The target is the bacillithiol system protein YtxJ from Cytophagales.

Target sequence: MSYPLNWKSLDTIEEFDRLVETSRDKPALIFKHRPSSPESTHALQTLEADWSISPENLDLYMVDVMKDKDVAEAVTDMAGVINEYPQVLLFADGVTMYDESREMISVKKIKLALKIINRTFKWMETRV

Starting antibody Fv, numbered sequentially along each chain: VH: QVQLVQSGAEVKKPGSSVKVSCKASGGIFSHDIIHWVRQAPGQGLEWMGEILPRFDIIDYNQRFKGRVTITADESTSTAYMELSSLRSEDTAVYYCARSDYGGEDDYLDIWGQGTLVTVSS VL: DIVMTQTPLSLSVTPGQPASISCRSSQSPLDIFGLIELHWYLQKPGQSPQLLIYEEKKRASGVPDRFSGSGSGTDFTLKISRVEAEDVGVYYCMQLELFPYTFGQGTKLEIK

Backbone model:
Amino acid sequence: MSYPLNWKSLDTIEEFDRLVETSRDKPALIFKHRPSSPESTHALQTLEADWSISPENLDLYMVDVMKDKDVAEAVTDMAGVINEYPQVLLFADGVTMYDESREMISVKKIKLALKIINRTFKWMETRV
Amino acid sequence: QVQLVQSGAEVKKPGSSVKVSCKASGGIFSHDIIHWVRQAPGQGLEWMGEILPRFDIIDYNQRFKGRVTITADESTSTAYMELSSLRSEDTAVYYCARSDYGGEDDYLDIWGQGTLVTVSS
Amino acid sequence: DIVMTQTPLSLSVTPGQPASISCRSSQSPLDIFGLIELHWYLQKPGQSPQLLIYEEKKRASGVPDRFSGSGSGTDFTLKISRVEAEDVGVYYCMQLELFPYTFGQGTKLEIK
């Protein structure tokens, strides 16, 4: 099934802090992108071509790693990973659930992480 | 190639605790989900909980009402399950099993050999 | 909890004959992406469970093609086209869609 992708720009540290807080209610994916890089553009195109995730299950954010270098570093510092591009990170409940770089970025792995997150959110909802 | 080796059988008194270990070899432990499943004598399988060590995700079956604690030590590639306030009905074989989360799968594809825990006075 | 109900609980089969095991779930184990989180395990006498079928119908590595899985909605079936002596043991279906993950009661397969 094909879904429209609506990337939101993540331009400031304050926006990243809010993303982490809102990830407590809905998972968020950050794509760290360098628009001038053919490798980064190709990875984004491949990810979008394979995309089969409904927007109700995941919010999408993009960081321009050259324009907003401080945001790109803050994201990877929180996740405890090396700052790379292209790179994706998946946040839920204030923590990182998935990260991959370059050719290892996989929609299938993102979907597996979302299945686990969804079970956790459903579990918390049914306990109340 | 991936193997899960569990600690040996234990005999426990009611009211005590048991901690079973599960050591992984031949894979990337931090990217696996380690599950705990028990089987009482002559009975079926019961899922107890899971841990994904890389992201500190831990989920429990509430049937155990906070008596189960699952932990992992990435430096030794070992997961642990501790069951407290033991009762005679906790006598069972305790299995660990893994899902290859790093390989994009969530089903339990590799199982440990099992650890018999006997609870008797 | 998703309740998994297996029938029959015990099955005695002449070697070379087919066997069929049913598993019914109290609600569909369909995940958020439309994939079925229904899996089959075999526990041979004195052994740990081993994966047989995953995602309703996919055979695990090394599993003979005489084993097949199928299903619709909440009803799932494991079939063995020709039972062999090494097939004895207890068969379990399992759902991984909703916590707590749950197994069926098991179906004991014996050779007559």

All structures and binding outcomes here are computed predictions, not laboratory measurements.

## Round 1: Tyrosine for glycine

What do heavy-chain G102Y and light-chain F99I do to the starting design?

Result: Predicted binding is much stronger, and both mutations carry forward into the running best. In CDR-H3, the glycine only grazed target K109, whereas the tyrosine rests against target Y98 and hydrogen-bonds to D99. A ring tipped with a hydroxyl plausibly suits these aromatic and acidic neighbours. The light-chain isoleucine keeps contact with target R119 but gives up W123. Neither mutation can be credited alone.

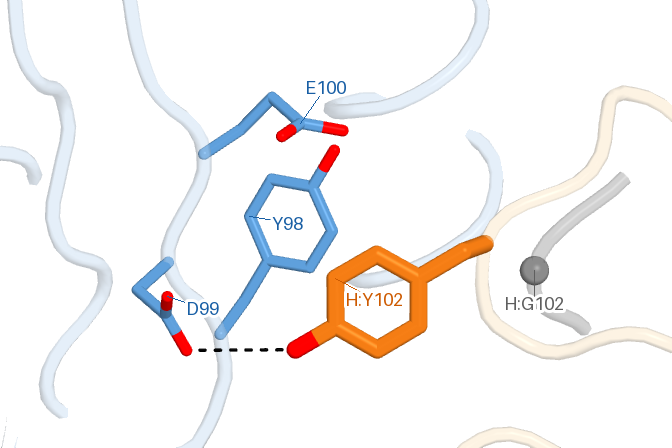
Heavy-chain G102Y near target Y98, D99 and E100, with the old side chain gray, the new one orange and target residues blue. In every panel, a dashed line is a polar contact in that particular model; some don't hold up in repeat predictions, and the text doesn't count them.

## Round 2: Two acids replaced

How do heavy-chain E104Q/D106W and light-chain L30S/I99H fare?

Result: They bring a large predicted loss. The heavy-chain mutations remove salt bridges to target K108 and R119, and the histidine loses the isoleucine's contact with R119. Tryptophan covers more of the target helix, touching L112, K115, I116 and R119, but that apparently cannot offset what is given up.

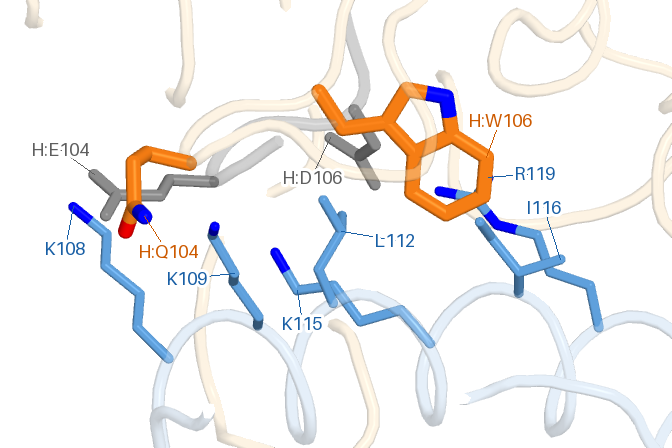
Heavy-chain E104Q/D106W beside target K108, K109, L112, K115, I116 and R119.

## Round 3: Glutamate for a ring

What happens with heavy-chain Y101E and light-chain I99Q?

Result: By the model, this design is far less likely to bind. The tyrosine hydrogen-bonded to the backbone of target M97 and nestled against Y98, A113 and I116. Glutamate merely brushes target L112, and its charge probably fits poorly in this largely nonpolar patch. The light-chain glutamine also has little hold on target R119.

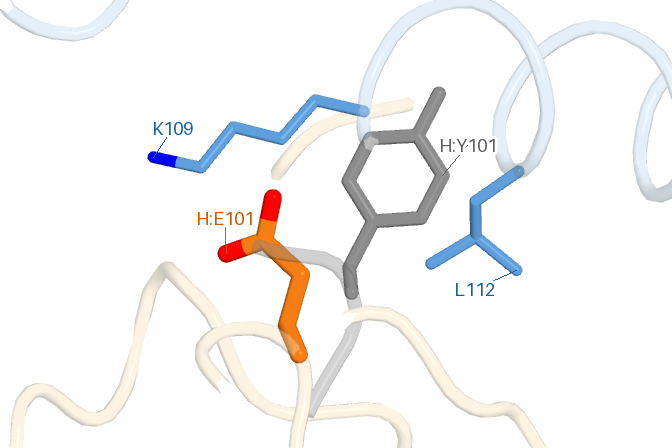
Heavy-chain Y101E near target K109 and L112, with the old binder overlaid on the new pose.

## Round 4: Leucine and isoleucine

Do heavy-chain D100L and light-chain L96I make a difference?

Result: Predicted binding is about the same, so the running best stays. Heavy-chain position 100 hardly reaches the target with either residue. Light-chain position 96 bonds to target R119 through its backbone, which isoleucine preserves while adding some packing. Elsewhere, a salt bridge to target K108 and a contact with T120 disappear.

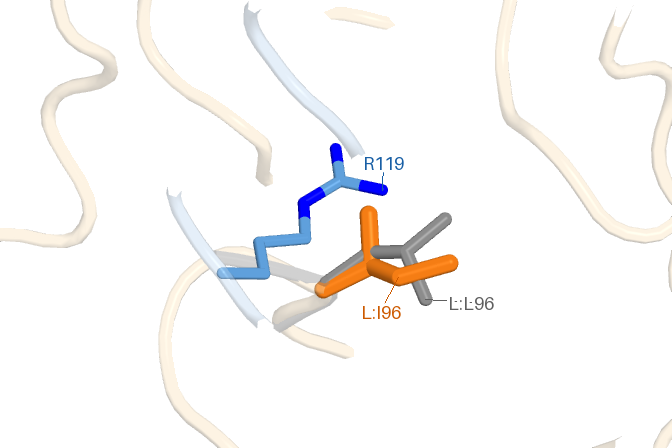
Light-chain L96I next to target R119.

## Round 5: Proline in CDR-L1

What comes of heavy-chain Y102F/D105I with light-chain F33P/L96D?

Result: Predicted binding is much weaker. Light-chain F33 lay against target I53, K111, L114 and K115, while proline offers only a backbone hydrogen bond to K111. Heavy-chain F102 lacks the hydroxyl that bonded to target D99. The new light-chain aspartate does pair with target K115, but the whole antibody shifts, making individual effects hard to separate.

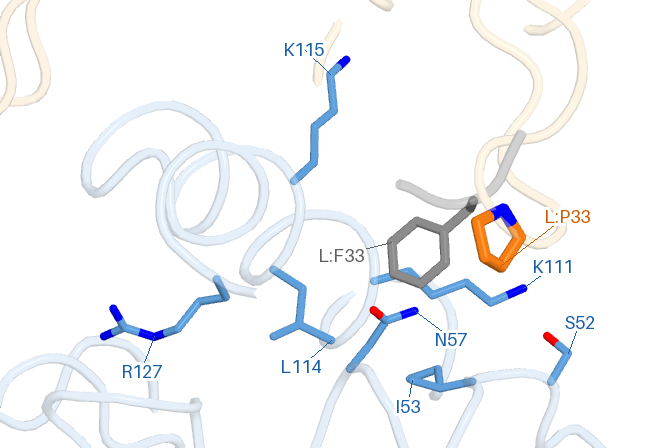
Light-chain F33P among target I53, N57, K111, L114 and K115.

## Round 6: One smaller, one larger

How does heavy-chain I57A combine with light-chain I32Y?

Result: The pair is expected to reduce affinity sharply. Alanine seems too short to reach target M97 and T120 as the heavy-chain isoleucine did. The light-chain tyrosine keeps target M124 but trades L114, K115 and N118 for N57. Either mutation could be responsible.

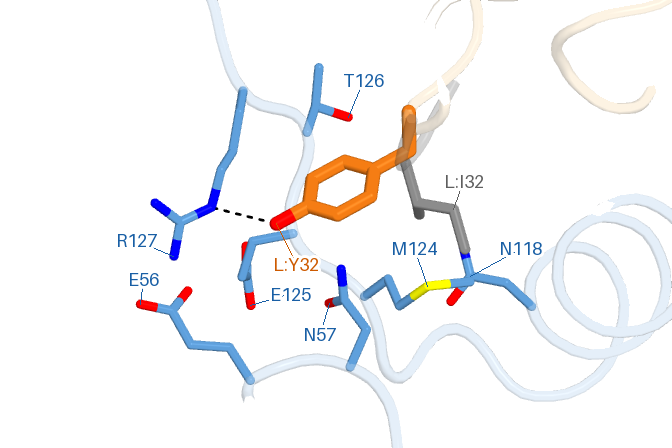
Light-chain I32Y with target N57, N118 and M124.

## Round 7: Two hydroxyls removed

What follows from heavy-chain Y101F and light-chain E37D/E97L/Y101F?

Result: Predicted binding is weaker. Both phenylalanines retain their packing, but the heavy-chain one cannot hydrogen-bond to the backbone of target M97. The shorter acid at light-chain position 37 still reaches target K115 and lets go of R119, which gains heavy-chain E50 as a partner. Lost polar contacts may explain the decline.

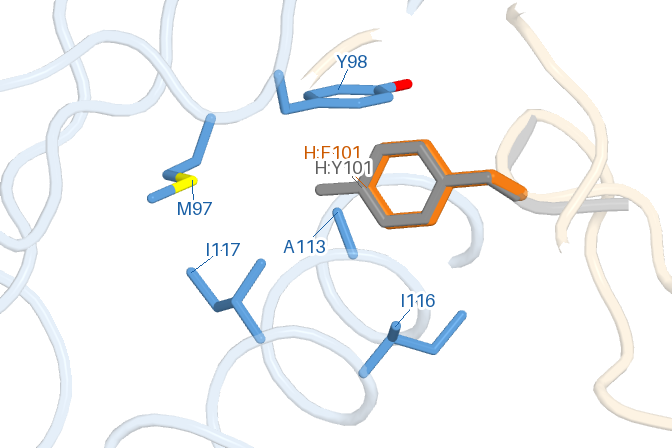
Heavy-chain Y101F beside target M97, Y98, A113, I116 and I117.

## Round 8: Both CDR3 loops

Where do heavy-chain Y101F/D105S and light-chain L96T/I99L lead?

Result: The predicted loss is large. The bond to target M97 goes again, along with packing on T120 and L114 elsewhere. The other mutations look mild: serine stays at the fringe, threonine keeps the backbone bond to target R119, and leucine adds target W123. The contacts do not fully explain the size of the drop.

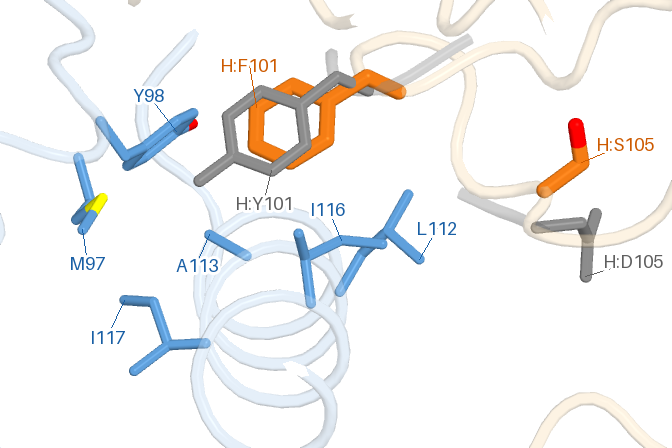
Heavy-chain Y101F/D105S near target M97, Y98, L112 and I116.

## Round 9: Neighbours in CDR-L1

What is the effect of heavy-chain I33L/Y101F plus light-chain I32Y/F33L?

Result: Binding becomes much less likely, by the model. Heavy-chain L33 draws back from target I116, and the bond to target M97 is absent. The light-chain tyrosine turns toward target N57, while the leucine beside it misses target I53, which the old ring reached. Heavy-chain D106 also loses its salt bridge to target R119.

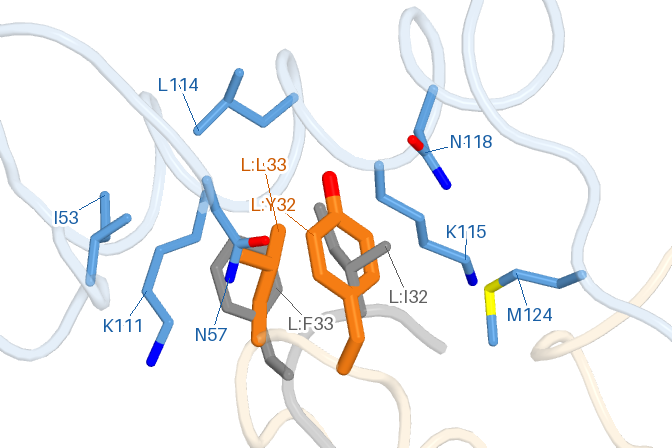
Light-chain I32Y/F33L with target I53, N57, K111, L114, K115 and N118.

## Round 10: A related combination

What if heavy-chain Y101F comes with light-chain I32Y/F33L/I99L instead?

Result: Predicted binding is again far weaker than for the running best. The CDR-L1 contacts change as in round 9, and the bond to target M97 is missing. The antibody also moves, separating heavy-chain F55 and F101 from target Y98. Keeping heavy-chain I33 does not rescue this combination.

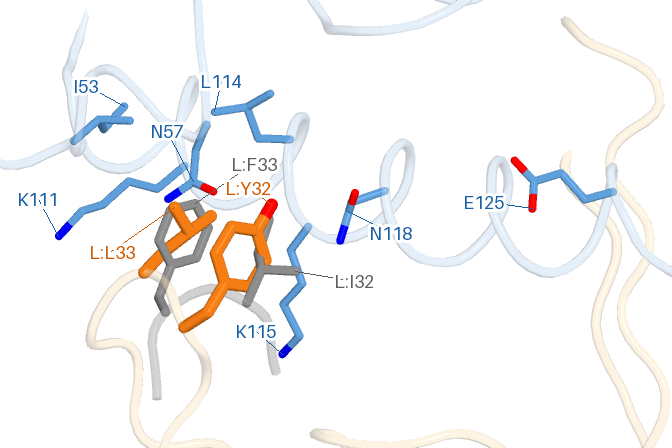
Light-chain I32Y/F33L beside target I53, N57, K111, L114, K115 and N118.

## Round 11: Lysine in CDR-L1

How does the design respond to heavy-chain D105T and light-chain I32K/E37D/L96I?

Result: Predicted affinity holds roughly level, and nothing carries forward. Lysine touches target N57 in place of L114, K115, N118 and M124, and light-chain D37 pairs only with target K115. Similar contacts vanished in rounds 6 and 7, so neither the old packing at light-chain position 32 nor the bridge from position 37 to target R119 appears essential.

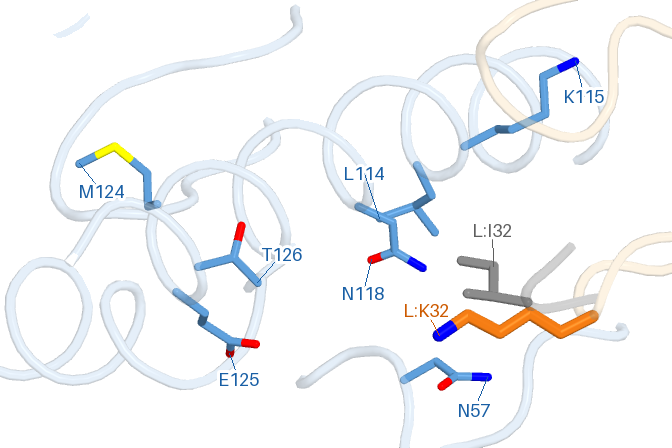
Light-chain I32K near target N57, L114, K115, N118 and M124.

## Round 12: Within CDR-H3

What does heavy-chain Y101F/G103S do with the light chain untouched?

Result: A large reduction in affinity is expected. Serine, like glycine, only skims target K109 and L112. Phenylalanine loses the bond to target M97 and the contact with A113. This strengthens the suspicion that the tyrosine hydroxyl matters, though serine could also alter the loop's shape.

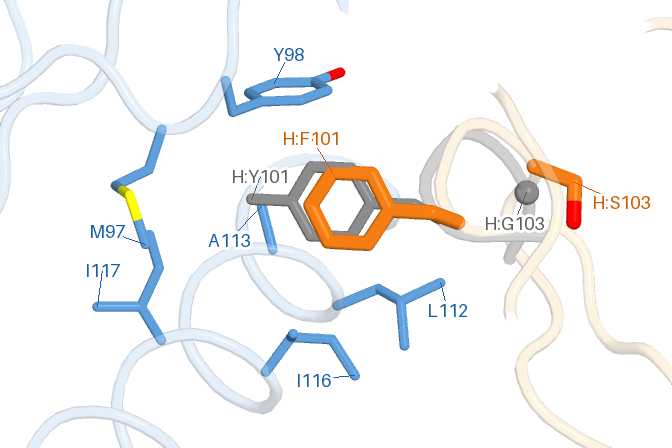
Heavy-chain Y101F/G103S beside target M97, Y98, L112, A113 and I116.

## Round 13: Phenylalanine for leucine

How do heavy-chain P53V/D105S and light-chain L35F/I99L turn out?

Result: This is a predicted gain, and all four mutations join the running best. Light-chain L35 had no lasting contact, but phenylalanine lies across target K108, K111, L112 and K115, where the lysines' hydrocarbon stems can accommodate a ring. CDR-L1 also picks up the target's tail at T126, R127 and V128. The other three mutated positions keep much the same contacts, or lack of them, yet could contribute indirectly.

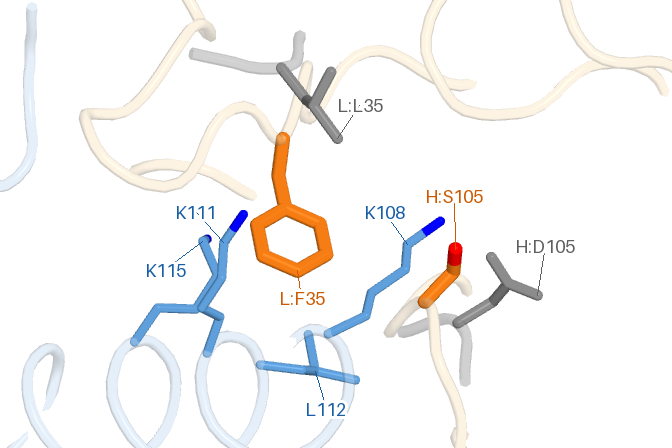
Light-chain L35F and heavy-chain D105S near target K108, K111, L112 and K115, with the old binder overlaid on the new pose.

## Round 14: Threonines and glutamine

What do heavy-chain I58T/Y101F and light-chain L96T/L98Q do to the new running best?

Result: They weaken predicted binding. Phenylalanine keeps all the tyrosine's packing partners but forfeits the bond to target M97. Glutamine gives up the leucine's contact with target R127, and CDR-L1 loses contacts with R127 and V128. Neither threonine changes the contacts at its own position.

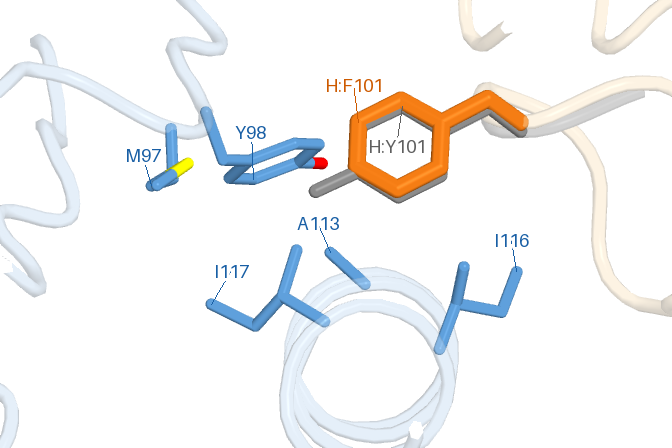
Heavy-chain Y101F among target M97, Y98, A113, I116 and I117.

## Round 15: Moving a charge

What happens when heavy-chain E104M accompanies light-chain Y101D?

Result: Modelled affinity falls steeply. Methionine rests on target K108 and K109 just as glutamate did, though without the complementary charge. The light-chain tyrosine both supported target R119 and hydrogen-bonded to it. Aspartate substitutes a salt bridge, while heavy-chain D106 loses its own bridge to that arginine. Another acid may be a poor replacement for the ring.

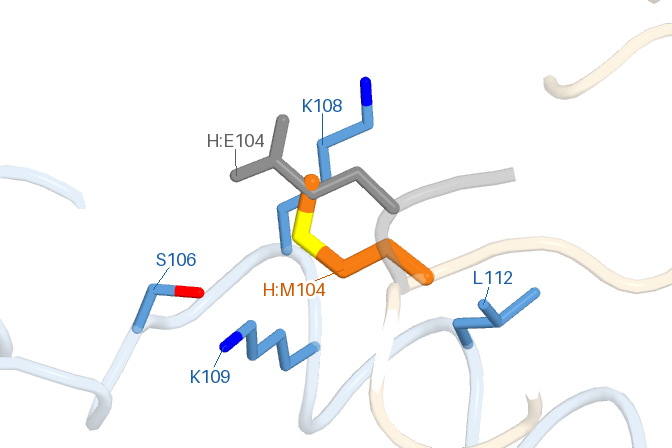
Heavy-chain E104M near target S106, K108, K109 and L112.

## Round 16: Small polar side chains

How much do heavy-chain G103N and light-chain F35S matter?

Result: Predicted binding is essentially unchanged, and the running best stands. Asparagine remains peripheral, while serine surrenders the ring's packing on the target helix. Light-chain I32 regains target K115, N118 and M124 as some tail contacts go, which may compensate. This cautions against crediting round 13 to the phenylalanine alone.

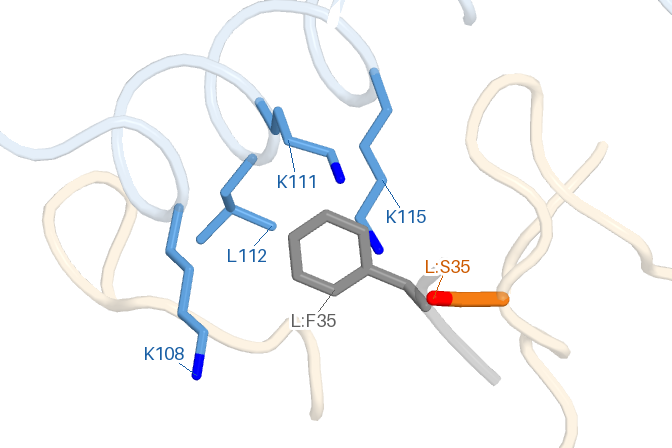
Light-chain F35S beside target K108, K111, L112 and K115.

## Round 17: Aspartate and arginine

What do heavy-chain S105D and light-chain E37R bring?

Result: The model finds this design far less likely to bind. Light-chain E37 formed salt bridges with target K115 and R119, and arginine puts a positive charge beside both. Repulsion is the likeliest explanation, since the heavy-chain mutation only restores a starting residue at the edge of the interface.

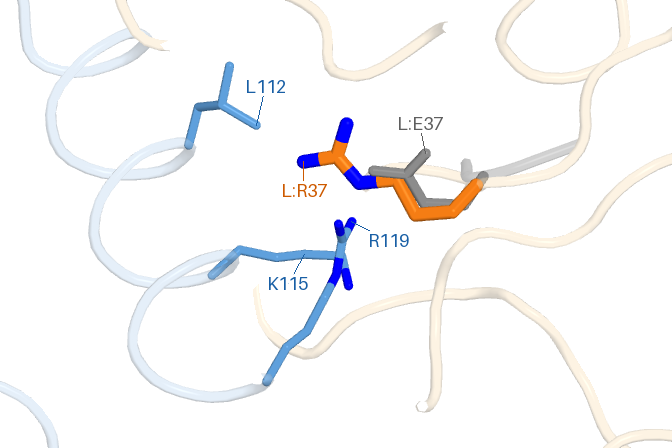
Light-chain E37R facing target L112, K115 and R119.

## The overall best

The round 13 design finishes on top, with much stronger predicted binding than the start and a confidently modelled interface. It carries heavy-chain P53V/G102Y/D105S and light-chain L35F/F99L.

Final sequence: VH: QVQLVQSGAEVKKPGSSVKVSCKASGGIFSHDIIHWVRQAPGQGLEWMGEILVRFDIIDYNQRFKGRVTITADESTSTAYMELSSLRSEDTAVYYCARSDYYGESDYLDIWGQGTLVTVSS VL: DIVMTQTPLSLSVTPGQPASISCRSSQSPLDIFGFIELHWYLQKPGQSPQLLIYEEKKRASGVPDRFSGSGSGTDFTLKISRVEAEDVGVYYCMQLELLPYTFGQGTKLEIK

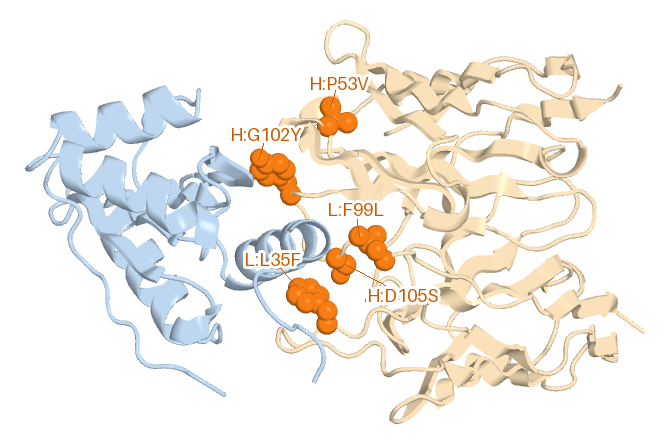
The final complex, with the target pale blue, the binder pale orange and side chains that differ from the start as orange spheres.

## What YtxJ wants from a binder

Along the target strand from T96 to D99, the predictions favor aromatic side chains, particularly ones that also hydrogen-bond. Heavy-chain Y101 links the backbone of target M97 to the helix surface around A113 and I116. Every design replacing it shows a predicted loss, even with phenylalanine, although it is never mutated alone. Heavy-chain Y102 engages target Y98 and D99, and heavy-chain R54, F55 and I57 complete the strand contacts.

Around target K115 and R119, the predictions favor acids at light-chain position 37 and heavy-chain position 106, with light-chain Y101 against the arginine. Aspartate can be tolerated at light-chain position 37, and both improved designs have an aliphatic residue at light-chain position 99.

Heavy-chain positions 100 and 105 and light-chain position 35 appear more forgiving. The predictions argue against a positive charge at light-chain position 37, stripping the acids from heavy-chain positions 104 and 106, or removing the interface tyrosines. Replacing light-chain F33 or introducing light-chain I32Y also consistently accompanies large predicted losses. Because every round combines mutations, these preferences remain inferences.